The target was a bacterial DUF2384 domain-containing protein.

Target sequence: MASFPQLLNRLYEGEVVDTADLARVSAAHPRSVLRWRVNNATPRRQTEERLLELRAVVDLTRDVMRDDAARSWMRAPNPDLGYEKPLDLVATGQYKRVIDLLLALSEGVTT

Starting nanobody sequence: DVQLVESGGGLVQPGGSLRLSCAASGRILDFFAMGWFRQAPGKEREFIGAIILAVGITYYALSEKGRFTISRDNSKNTLYLQMNSLRPEDTAVYYCAAGGGFRGRRDGEVYWGQGTLVTVSS

The two are predicted to dock like this:
Amino acid sequence: MASFPQLLNRLYEGEVVDTADLARVSAAHPRSVLRWRVNNATPRRQTEERLLELRAVVDLTRDVMRDDAARSWMRAPNPDLGYEKPLDLVATGQYKRVIDLLLALSEGVTT
Amino acid sequence: DVQLVESGGGLVQPGGSLRLSCAASGRILDFFAMGWFRQAPGKEREFIGAIILAVGITYYALSEKGRFTISRDNSKNTLYLQMNSLRPEDTAVYYCAAGGGFRGRRDGEVYWGQGTLVTVSS
């Protein structure tokens, strides 16, 4: 990753997720997330990996739908995900299930 | 600024294999994905597949039959396209690209390489 501040800036774009969501997904205290935003502190490797997973999901969701819809979609139980919320799946490390669904939804655009 | 430089094209016999490389420079990791496209003479540019840069997940066009594999060397900022069982109809200029998901509604900046020619002929 080019830099951790750039990862954070990317995650906040479109307001799909907020500081509380970042804290939950990374298993970090919200104060840690705020600290990352204002200085050069970088998280542990595992924490950074979880945020990279979230970035991939957020970026792809914004690619498929408008930002306001993306925010709602991430928080709504989804029948194609066993009625789990996409954000909950990312927080429990199951981000690939969400990626696979989003890629399937996007397939008709580029053919 | 991002620059993409493809290499590895050339003449290959039917049934042969070829590996294309795309060397990326600049702030490539600000993009969602890198991918491969091709354009045969007289045809529109065709999506082959891509890799999601943050997590390394690959995905391919529906028409892809499994003969092509995309991979990346993170340490060298290089994207690869492994092409197997090549056929004359694979003759095209192959392009590397960096940008969004290449399928979606977000059509932000897309950076293209110059292309590398692959000719499949006996």
């Amino acid at each position: 990753m080019a830099s951790f501040p750039q990862l954070l800036n990317r995650l906040y774009e479109g307001e799909v997720v907020d500081t509380a969501d970042l804290a939950r997904v990374s298993a970090a205290h919200p104060r840690s997330v705020l600290r990352w935003r204002v200085n050069n502190a970088t998280p542990r490797r595992q924490t950074e990996e979880r945020l990279l997973e979230l970035r991939a999901v957020v970026d792809l969701t914004r690619d498929v739908m408008r930002d306001d819809a993306a925010r709602s979609w991430m928080r709504a139980p989804n029948p194609d995900l066993g009625y789990e919320k996409p954000l909950d799946l990312v927080a429990t490390g199951q981000y690939k299930r969400v990626i696979d669904l989003l890629l399937a939804l996007s397939e008709g655009v580029t053919t | 600024d991002v620059q993409l430089v493809e290499s590895g094209g050339g003449l290959v016999q039917p049934g042969g294999s070829l590996r294309l490389s795309c060397a990326a420079s600049g702030r490539i990791l600000d993009f969602f994905a890198m991918g491969w496209f091709r354009q045969a003479p007289g045809k529109e540019r065709e999506f082959i597949g891509a890799i999601i840069l943050a997590v390394g997940i690959t995905y391919y066009a529906l028409s892809e039959k499994g003969r092509f594999t995309i991979s990346r060397d993170n340490s060298k900022n290089t994207l690869y396209l492994q092409m197997n069982s090549l056929r004359p109809e694979d003759t095209a200029v192959y392009y590397c690209a960096a940008g969004g998901g290449f399928r979606g509604r977000r059509d932000g900046e897309v950076y293209w390489g110059q292309g590398t020619l692959v000719t499949v002929s006996s």

All structures and the effects of all substitutions were computed predictions, not measurements.

## Step 1: Positions 32 and 101

The binder substitutions F32→Y and G101→R were predicted to diminish binding greatly, so the starting design remained the baseline. F32 had rested against target A56, D59 and L60, while G101 had only grazed target D63. The variant could not be placed with confidence. An added hydroxyl or a long side chain in place of glycine may have crowded this helix.

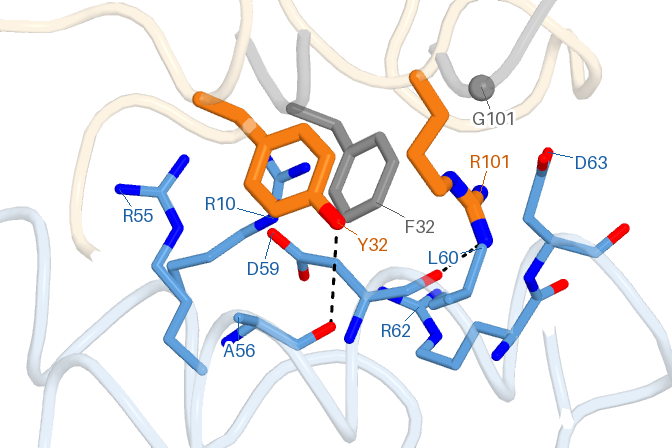
F32→Y and G101→R near target A56, D59, L60 and D63, with old side chains gray, new ones orange and target residues blue. Throughout, dashed lines are the polar contacts of just the one model drawn; the discussion ignores those that don't recur across predictions.

## Step 2: Positions 54 and 103

Together, A54→S and R103→N were predicted to boost binding, and both entered the baseline. S54 kept alanine's packing against target L52 and added a hydrogen bond to its backbone, a polar contact that required little extra volume. R103 had lain against target E107, whereas the shorter N103 only brushed target S106, E107 and V109. Binder F47 and Y59 also gained contact with target V109, and Y59 with target T111, so the smaller residue may have let the target's tail settle against these rings.

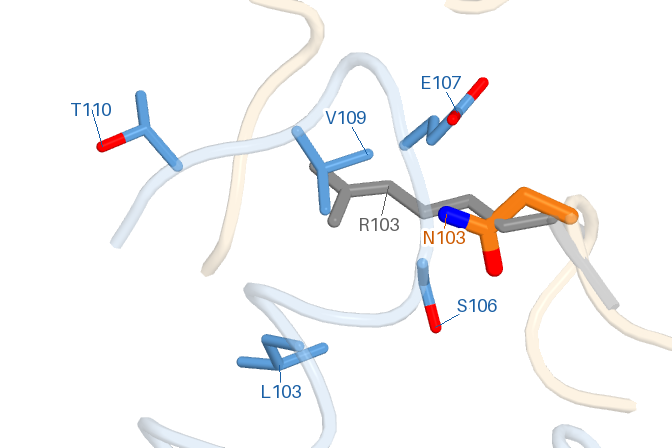
R103→N beside target S106, E107 and V109.

## Step 3: Positions 32 and 54

Predicted binding diminished with F32→Y and the reversion S54→A, and the baseline stood. Y32 formed a hydrogen bond to target D63 and still met D59, but gave up phenylalanine's packing on target A56 and L60. A54, lacking a hydroxyl, lost the bond to the backbone of target L52. The new polar contact apparently did not repay these losses.

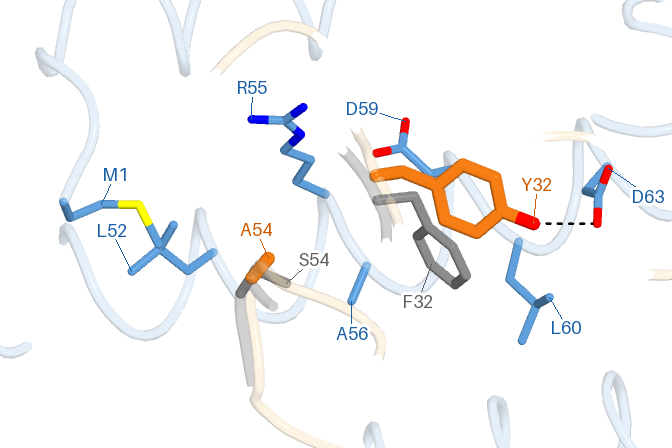
F32→Y and S54→A with target L52, A56, D59, L60 and D63.

## Step 4: Positions 55 and 101

V55→Q with G101→T was predicted to diminish binding sharply and was set aside. V55 had nestled among target E53, A56 and Y95, and the backbone of G101 had hydrogen-bonded to target D63. No reliable complex emerged. Glutamine may have been too long for the valine site, or branched threonine may have disturbed the glycine's backbone geometry.

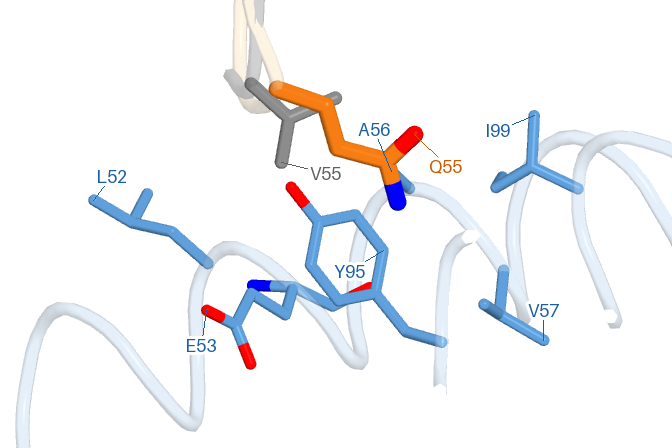
V55→Q near target E53, A56 and Y95, with the variant laid onto the earlier design's pose.

## Step 5: Positions 54 and 106

Combining S54→M and R106→Q greatly diminished predicted binding, and neither was kept. Methionine could not supply the hydroxyl that S54 had offered to the backbone of target L52. Glutamine removed a positive charge from near target R10 and R62, but that charge had also formed a salt bridge with target D63. With the variant's placement uncertain, either loss could have been responsible.

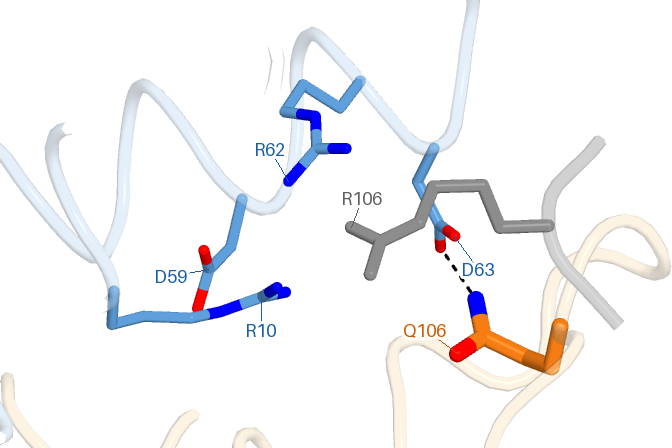
R106→Q among target R10, D59, R62 and D63.

## Step 6: Positions 59 and 104

Y59→V and G104→Y were expected to diminish binding severely, leaving the baseline unchanged. The broad ring of Y59 had spanned target L103, V109 and T111, a surface that valine was probably too small to cover. G104 had only skimmed target D63, and a tyrosine there may have lacked room. There was no dependable model against which to check either explanation.

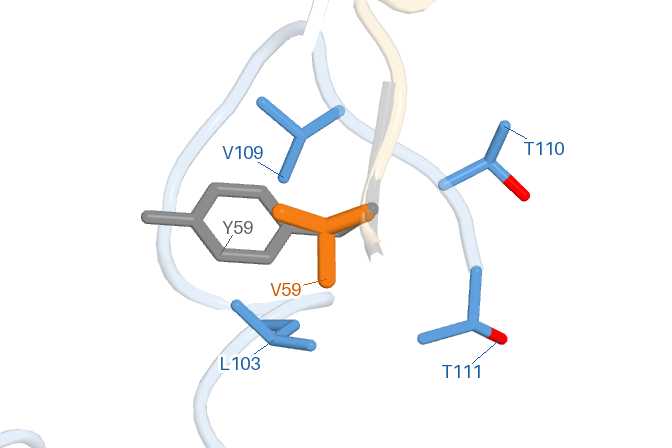
Y59→V near target L103, V109 and T111, with the variant superimposed on the earlier design's pose.

## Step 7: Positions 55 and 101

With V55→L and G101→N, predicted binding diminished steeply, and the pair was dropped. L55 kept valine's partners and also reached target I99. N101 exchanged glycine's backbone bond to target D63 for packing on target L60 and D63 and a hydrogen bond to target S106. Yet binder L29, F47 and I52 lost their contacts with target R55, V109 and I99, respectively. The larger side chains seemed to gain local contacts at the expense of the overall fit.

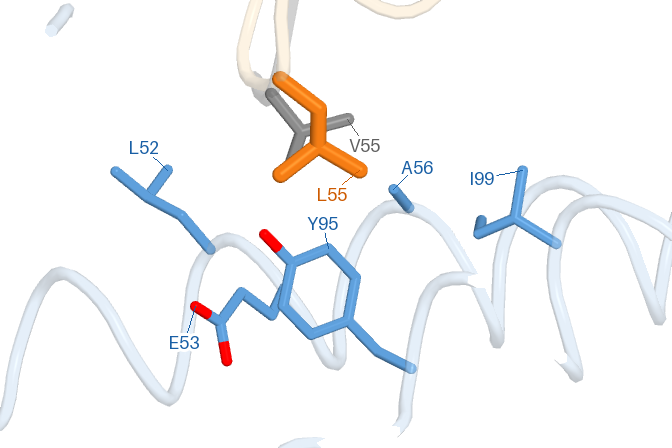
V55→L among target E53, A56, Y95 and I99.

## Step 8: Positions 30 and 104

D30→Y and G104→N were predicted to diminish binding and were not retained. Y30 preserved the backbone hydrogen bond to target R55 and added packing on target A2 and S3, while N104, like glycine, hardly met target D63. Elsewhere, binder I52 parted from target I99, and binder Y59 from target T111. Contact with the target's N-terminus may have been a poor exchange for that packing.

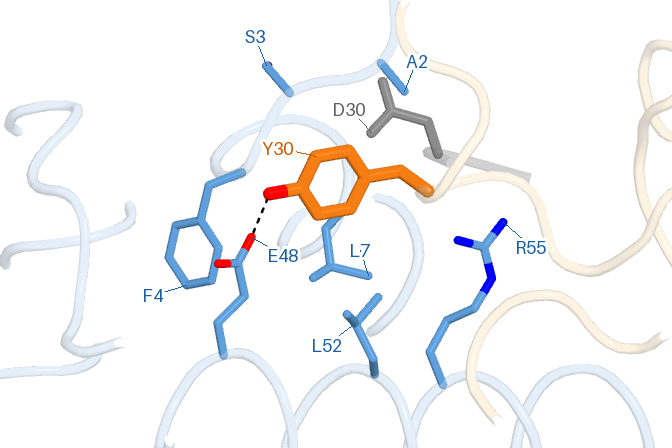
D30→Y near target A2, S3 and R55, with the old binder laid onto the new pose.

## Step 9: Positions 29 and 103

The pair L29→I and N103→P diminished modelled binding, so the baseline held. I29 kept the backbone bond to target R55 but lost leucine's contact with target M1. P103 packed against target V109, which asparagine had only brushed. However, binder R105 came away from target V64 and M65, and binder R106 from target R62, suggesting that proline's constrained backbone may have reshaped CDR3.

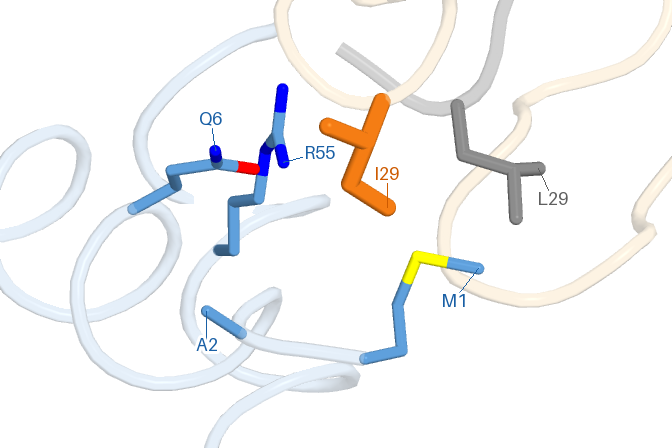
L29→I beside target M1, A2, Q6 and R55.

## Step 10: Positions 103 and 105

Binding was predicted to diminish with N103→Y and R105→H, and both were discarded. Y103 replaced asparagine's light contacts with packing on target S106 and T110. H105 retained the backbone pairing with target D63 and added a hydrogen bond to the backbone of target V64, but lost arginine's contact with target R66. These contacts did not clearly explain the decline.

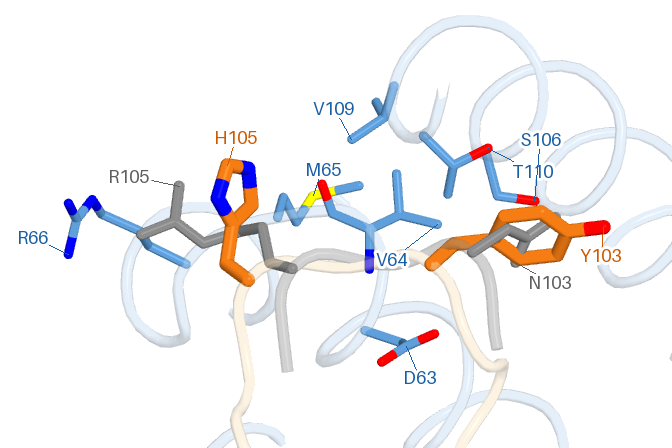
N103→Y and R105→H with target D63, V64, R66, S106 and T110.

## Step 11: Positions 54 and 55

The adjacent substitutions S54→M and V55→Y were predicted to diminish binding heavily and went no further. Serine and valine had fitted closely against target L52, E53, A56 and Y95. Their replacements added considerable bulk and removed the serine hydroxyl. The model found no convincing arrangement, plausibly because this part of CDR2 lay too near the target's helices to expand.

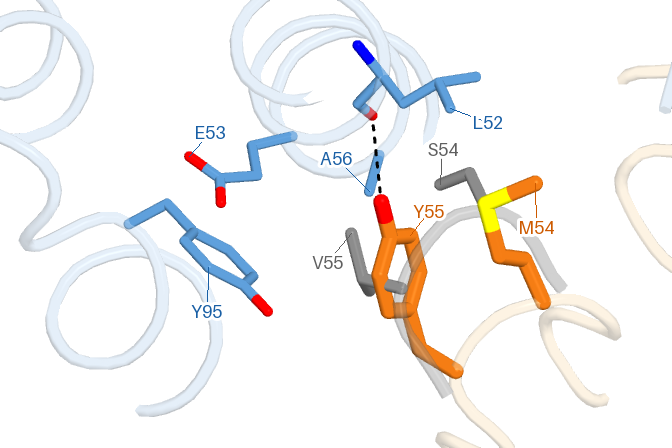
S54→M and V55→Y with target L52, E53, A56 and Y95.

## Step 12: Positions 30 and 103

D30→Y, this time with the reversion N103→R, strongly diminished predicted binding, and the baseline stayed. Y30 kept its backbone bond to target R55 and lay against target S3 and L7. R103 returned to target E107, while binder F47 and Y59 both lost target V109 and binder L29 lost target M1. This reversal of gains from step 2 supported the idea that arginine at 103 hindered packing of the target's tail.

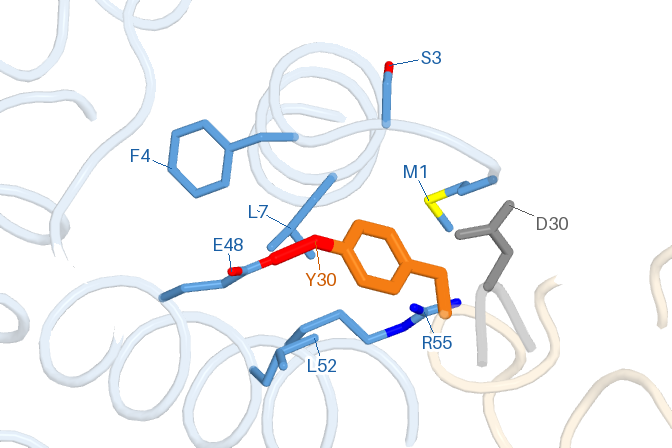
D30→Y near target S3, L7 and R55, with the old binder superimposed on the new pose.

## Step 13: Positions 29 and 57

Shortening two side chains, L29→G and I57→V, was predicted to diminish binding, and neither change survived. G29 had neither leucine's packing on target M1 nor its backbone bond to target R55. V57 only grazed target K96 and I99, where isoleucine had packed. Reduced reach, and perhaps a looser CDR1 backbone, offered a reasonable explanation.

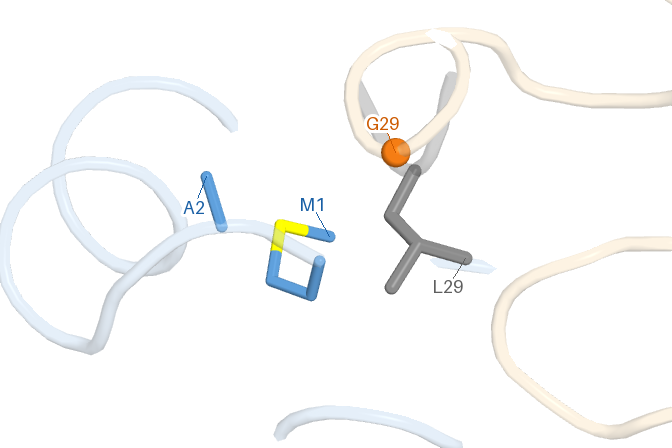
L29→G beside target M1 and A2.

## Step 14: Positions 55 and 106

V55→R and R106→E diminished computed binding by a wide margin and were rejected. The first put a long, charged side chain into valine's compact site at target E53, A56 and Y95. The second might have complemented target R10 and R62, but turned the salt-bridge partner of target D63 into another acid. No trustworthy pose showed which mattered more.

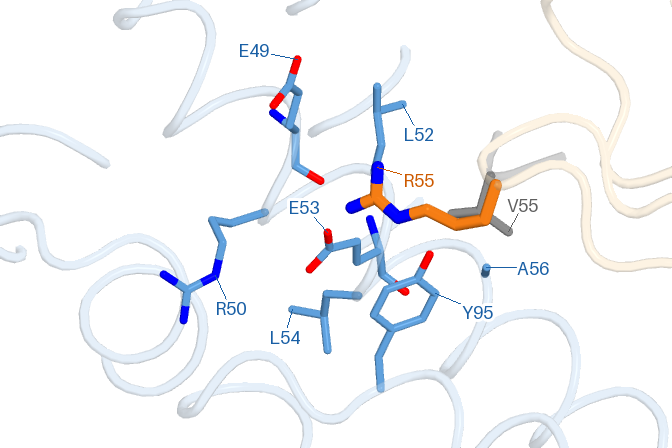
V55→R near target E53, A56 and Y95, with the variant laid onto the earlier design's pose.

## Step 15: Positions 57 and 58

I57→L with T58→Q boosted predicted binding and became the new baseline. L57 met target K96 and I99 as isoleucine had, and Q58, like threonine, scarcely reached target T111. Binder D30 gained a backbone hydrogen bond to target R10, while binder Y59 lost target V109 and binder R105 lost target V64 and M65. This mixed exchange gave no obvious reason for the gain.

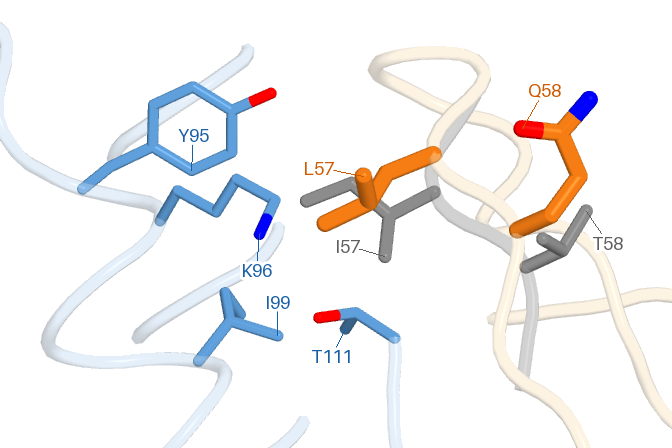
I57→L and T58→Q with target Y95, K96, I99 and T111.

## Step 16: Positions 57 and 103

Two reversions, L57→I and N103→R, were predicted to diminish binding greatly, so L57 and N103 stayed. I57 held target K96 but no longer I99. R103 packed against target S106, whereas asparagine had merely skimmed target D63. Binder R105 and R106 gained packing on target V64 and D63, respectively, so the contacts explained little of so large a decline.

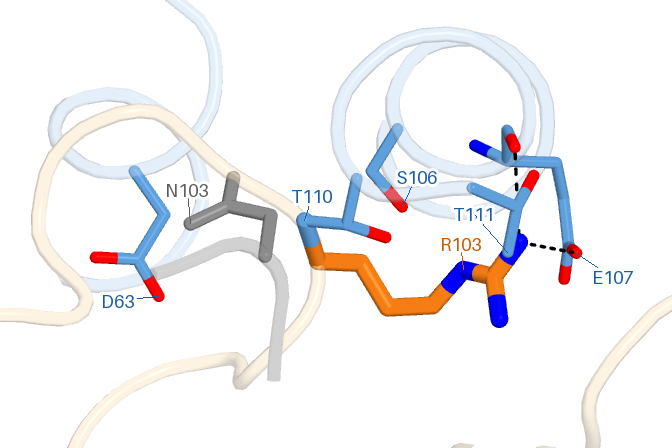
N103→R near target D63, S106 and E107.

## Step 17: Positions 31 and 52

Predicted binding diminished sharply after F31→S and I52→V, and neither was carried forward. S31 preserved phenylalanine's backbone bond to target R55, but V52 lost isoleucine's packing on target I99 and only brushed target A56. New packing by binder R105 and R106 on target V64 and D63 did not compensate. The lost hydrophobic contact may have mattered, or the F31 ring may have supported the shape of CDR1.

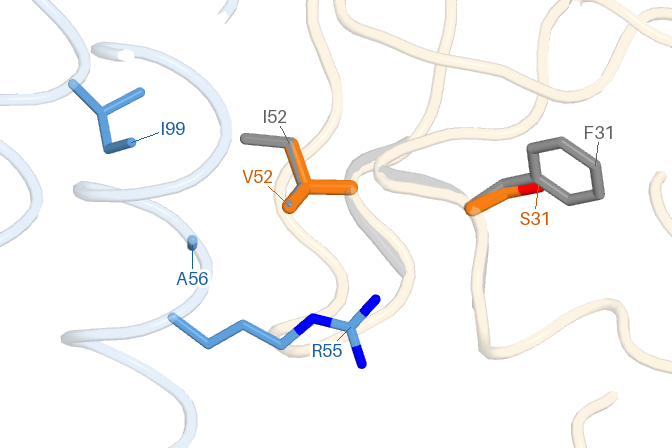
F31→S and I52→V with target R55, A56 and I99.

## Step 18: Positions 58 and 101

Q58→P and G101→S were predicted to boost binding, and the baseline took up both. S101 kept glycine's backbone bond to target D63 and added a side-chain hydrogen bond to the same residue. Serine seemed small enough to fit where arginine, threonine and asparagine had accompanied losses. P58 gave up glutamine's faint contact with target T111, but may have stiffened the backbone beside binder Y59, which regained target V109. The two contributions could not be separated.

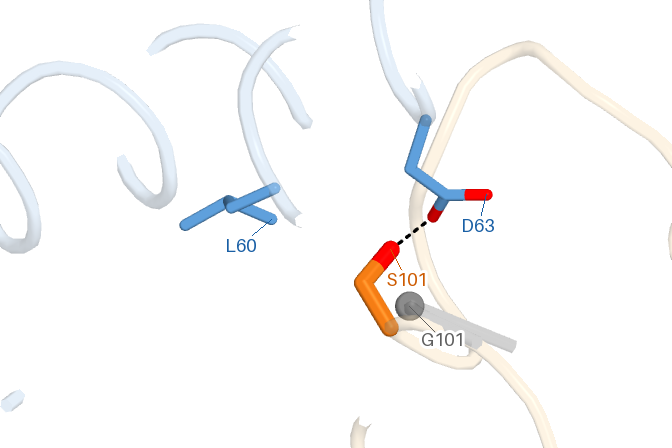
G101→S beside target L60 and D63.

## Step 19: Positions 32 and 57

F32→Y combined with L57→I was expected to diminish binding severely, and the baseline was retained. Y32 kept the packing on target A56, D59 and L60 and hydrogen-bonded to the A56 backbone, while I57 met target K96 as leucine had. Binder S101 gained packing on target D63, but binder F31 lost its backbone bond to target R55. Accommodating the tyrosine hydroxyl may have displaced CDR1, although isoleucine could also have contributed.

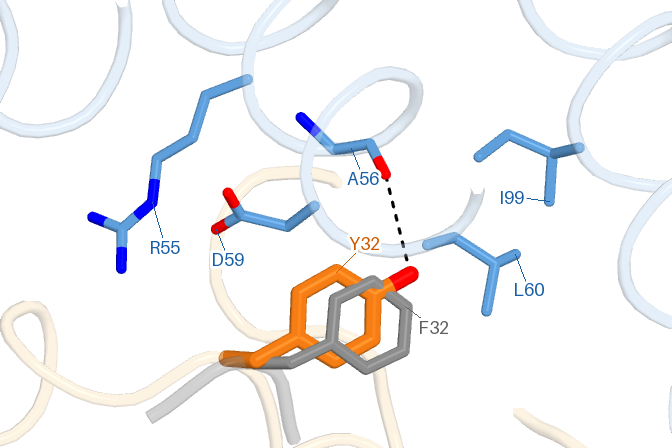
F32→Y among target R55, A56, D59 and L60.

## The resulting design

The baseline from step 18 was the best design and was predicted to bind far better than the start. It carried A54→S, I57→L, T58→P (by way of glutamine), G101→S and R103→N.

Final sequence: DVQLVESGGGLVQPGGSLRLSCAASGRILDFFAMGWFRQAPGKEREFIGAIILSVGLPYYALSEKGRFTISRDNSKNTLYLQMNSLRPEDTAVYYCAAGGSFNGRRDGEVYWGQGTLVTVSS

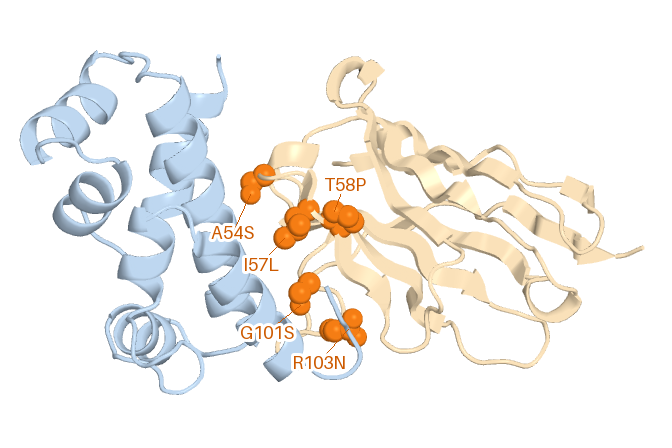
The whole final complex, with the target pale blue, the binder pale orange and side chains that differ from the start as orange spheres.

## What the predictions favored

Because substitutions came in pairs, preferences at single positions remained inferences. The predictions favored a hydrophobic centre of closely matched size: binder F32 on target A56, D59 and L60, binder V55 among target E53, A56 and Y95, and binder I52 and L57 on target I99 and K96, respectively. The target's tail was held by the rings of binder F47 and Y59 on target V109, and by backbone bonds from binder Y60 and L62 to target T110 and G108. Beside it, asparagine was preferred at binder position 103.

Small hydroxyl side chains were favored at close approaches, with binder S54 bonding to the backbone of target L52 and binder S101 to target D63. The backbone of binder residues 29 to 31 engaged target R55 and R10, that of binder R105 paired with target D63, and binder R106 ended in a salt bridge with target D67.

The predictions disfavored binders with tyrosine at 30 or 32, methionine at 54, residues larger than valine at 55 or serine at 101, or arginine at 103. Variants that shortened 29, 31, 52, 57 or 59, enlarged G104 or removed the positive charge at 106 also fared worse. Overall, they favored modest changes that added hydrogen bonds while preserving the central packing.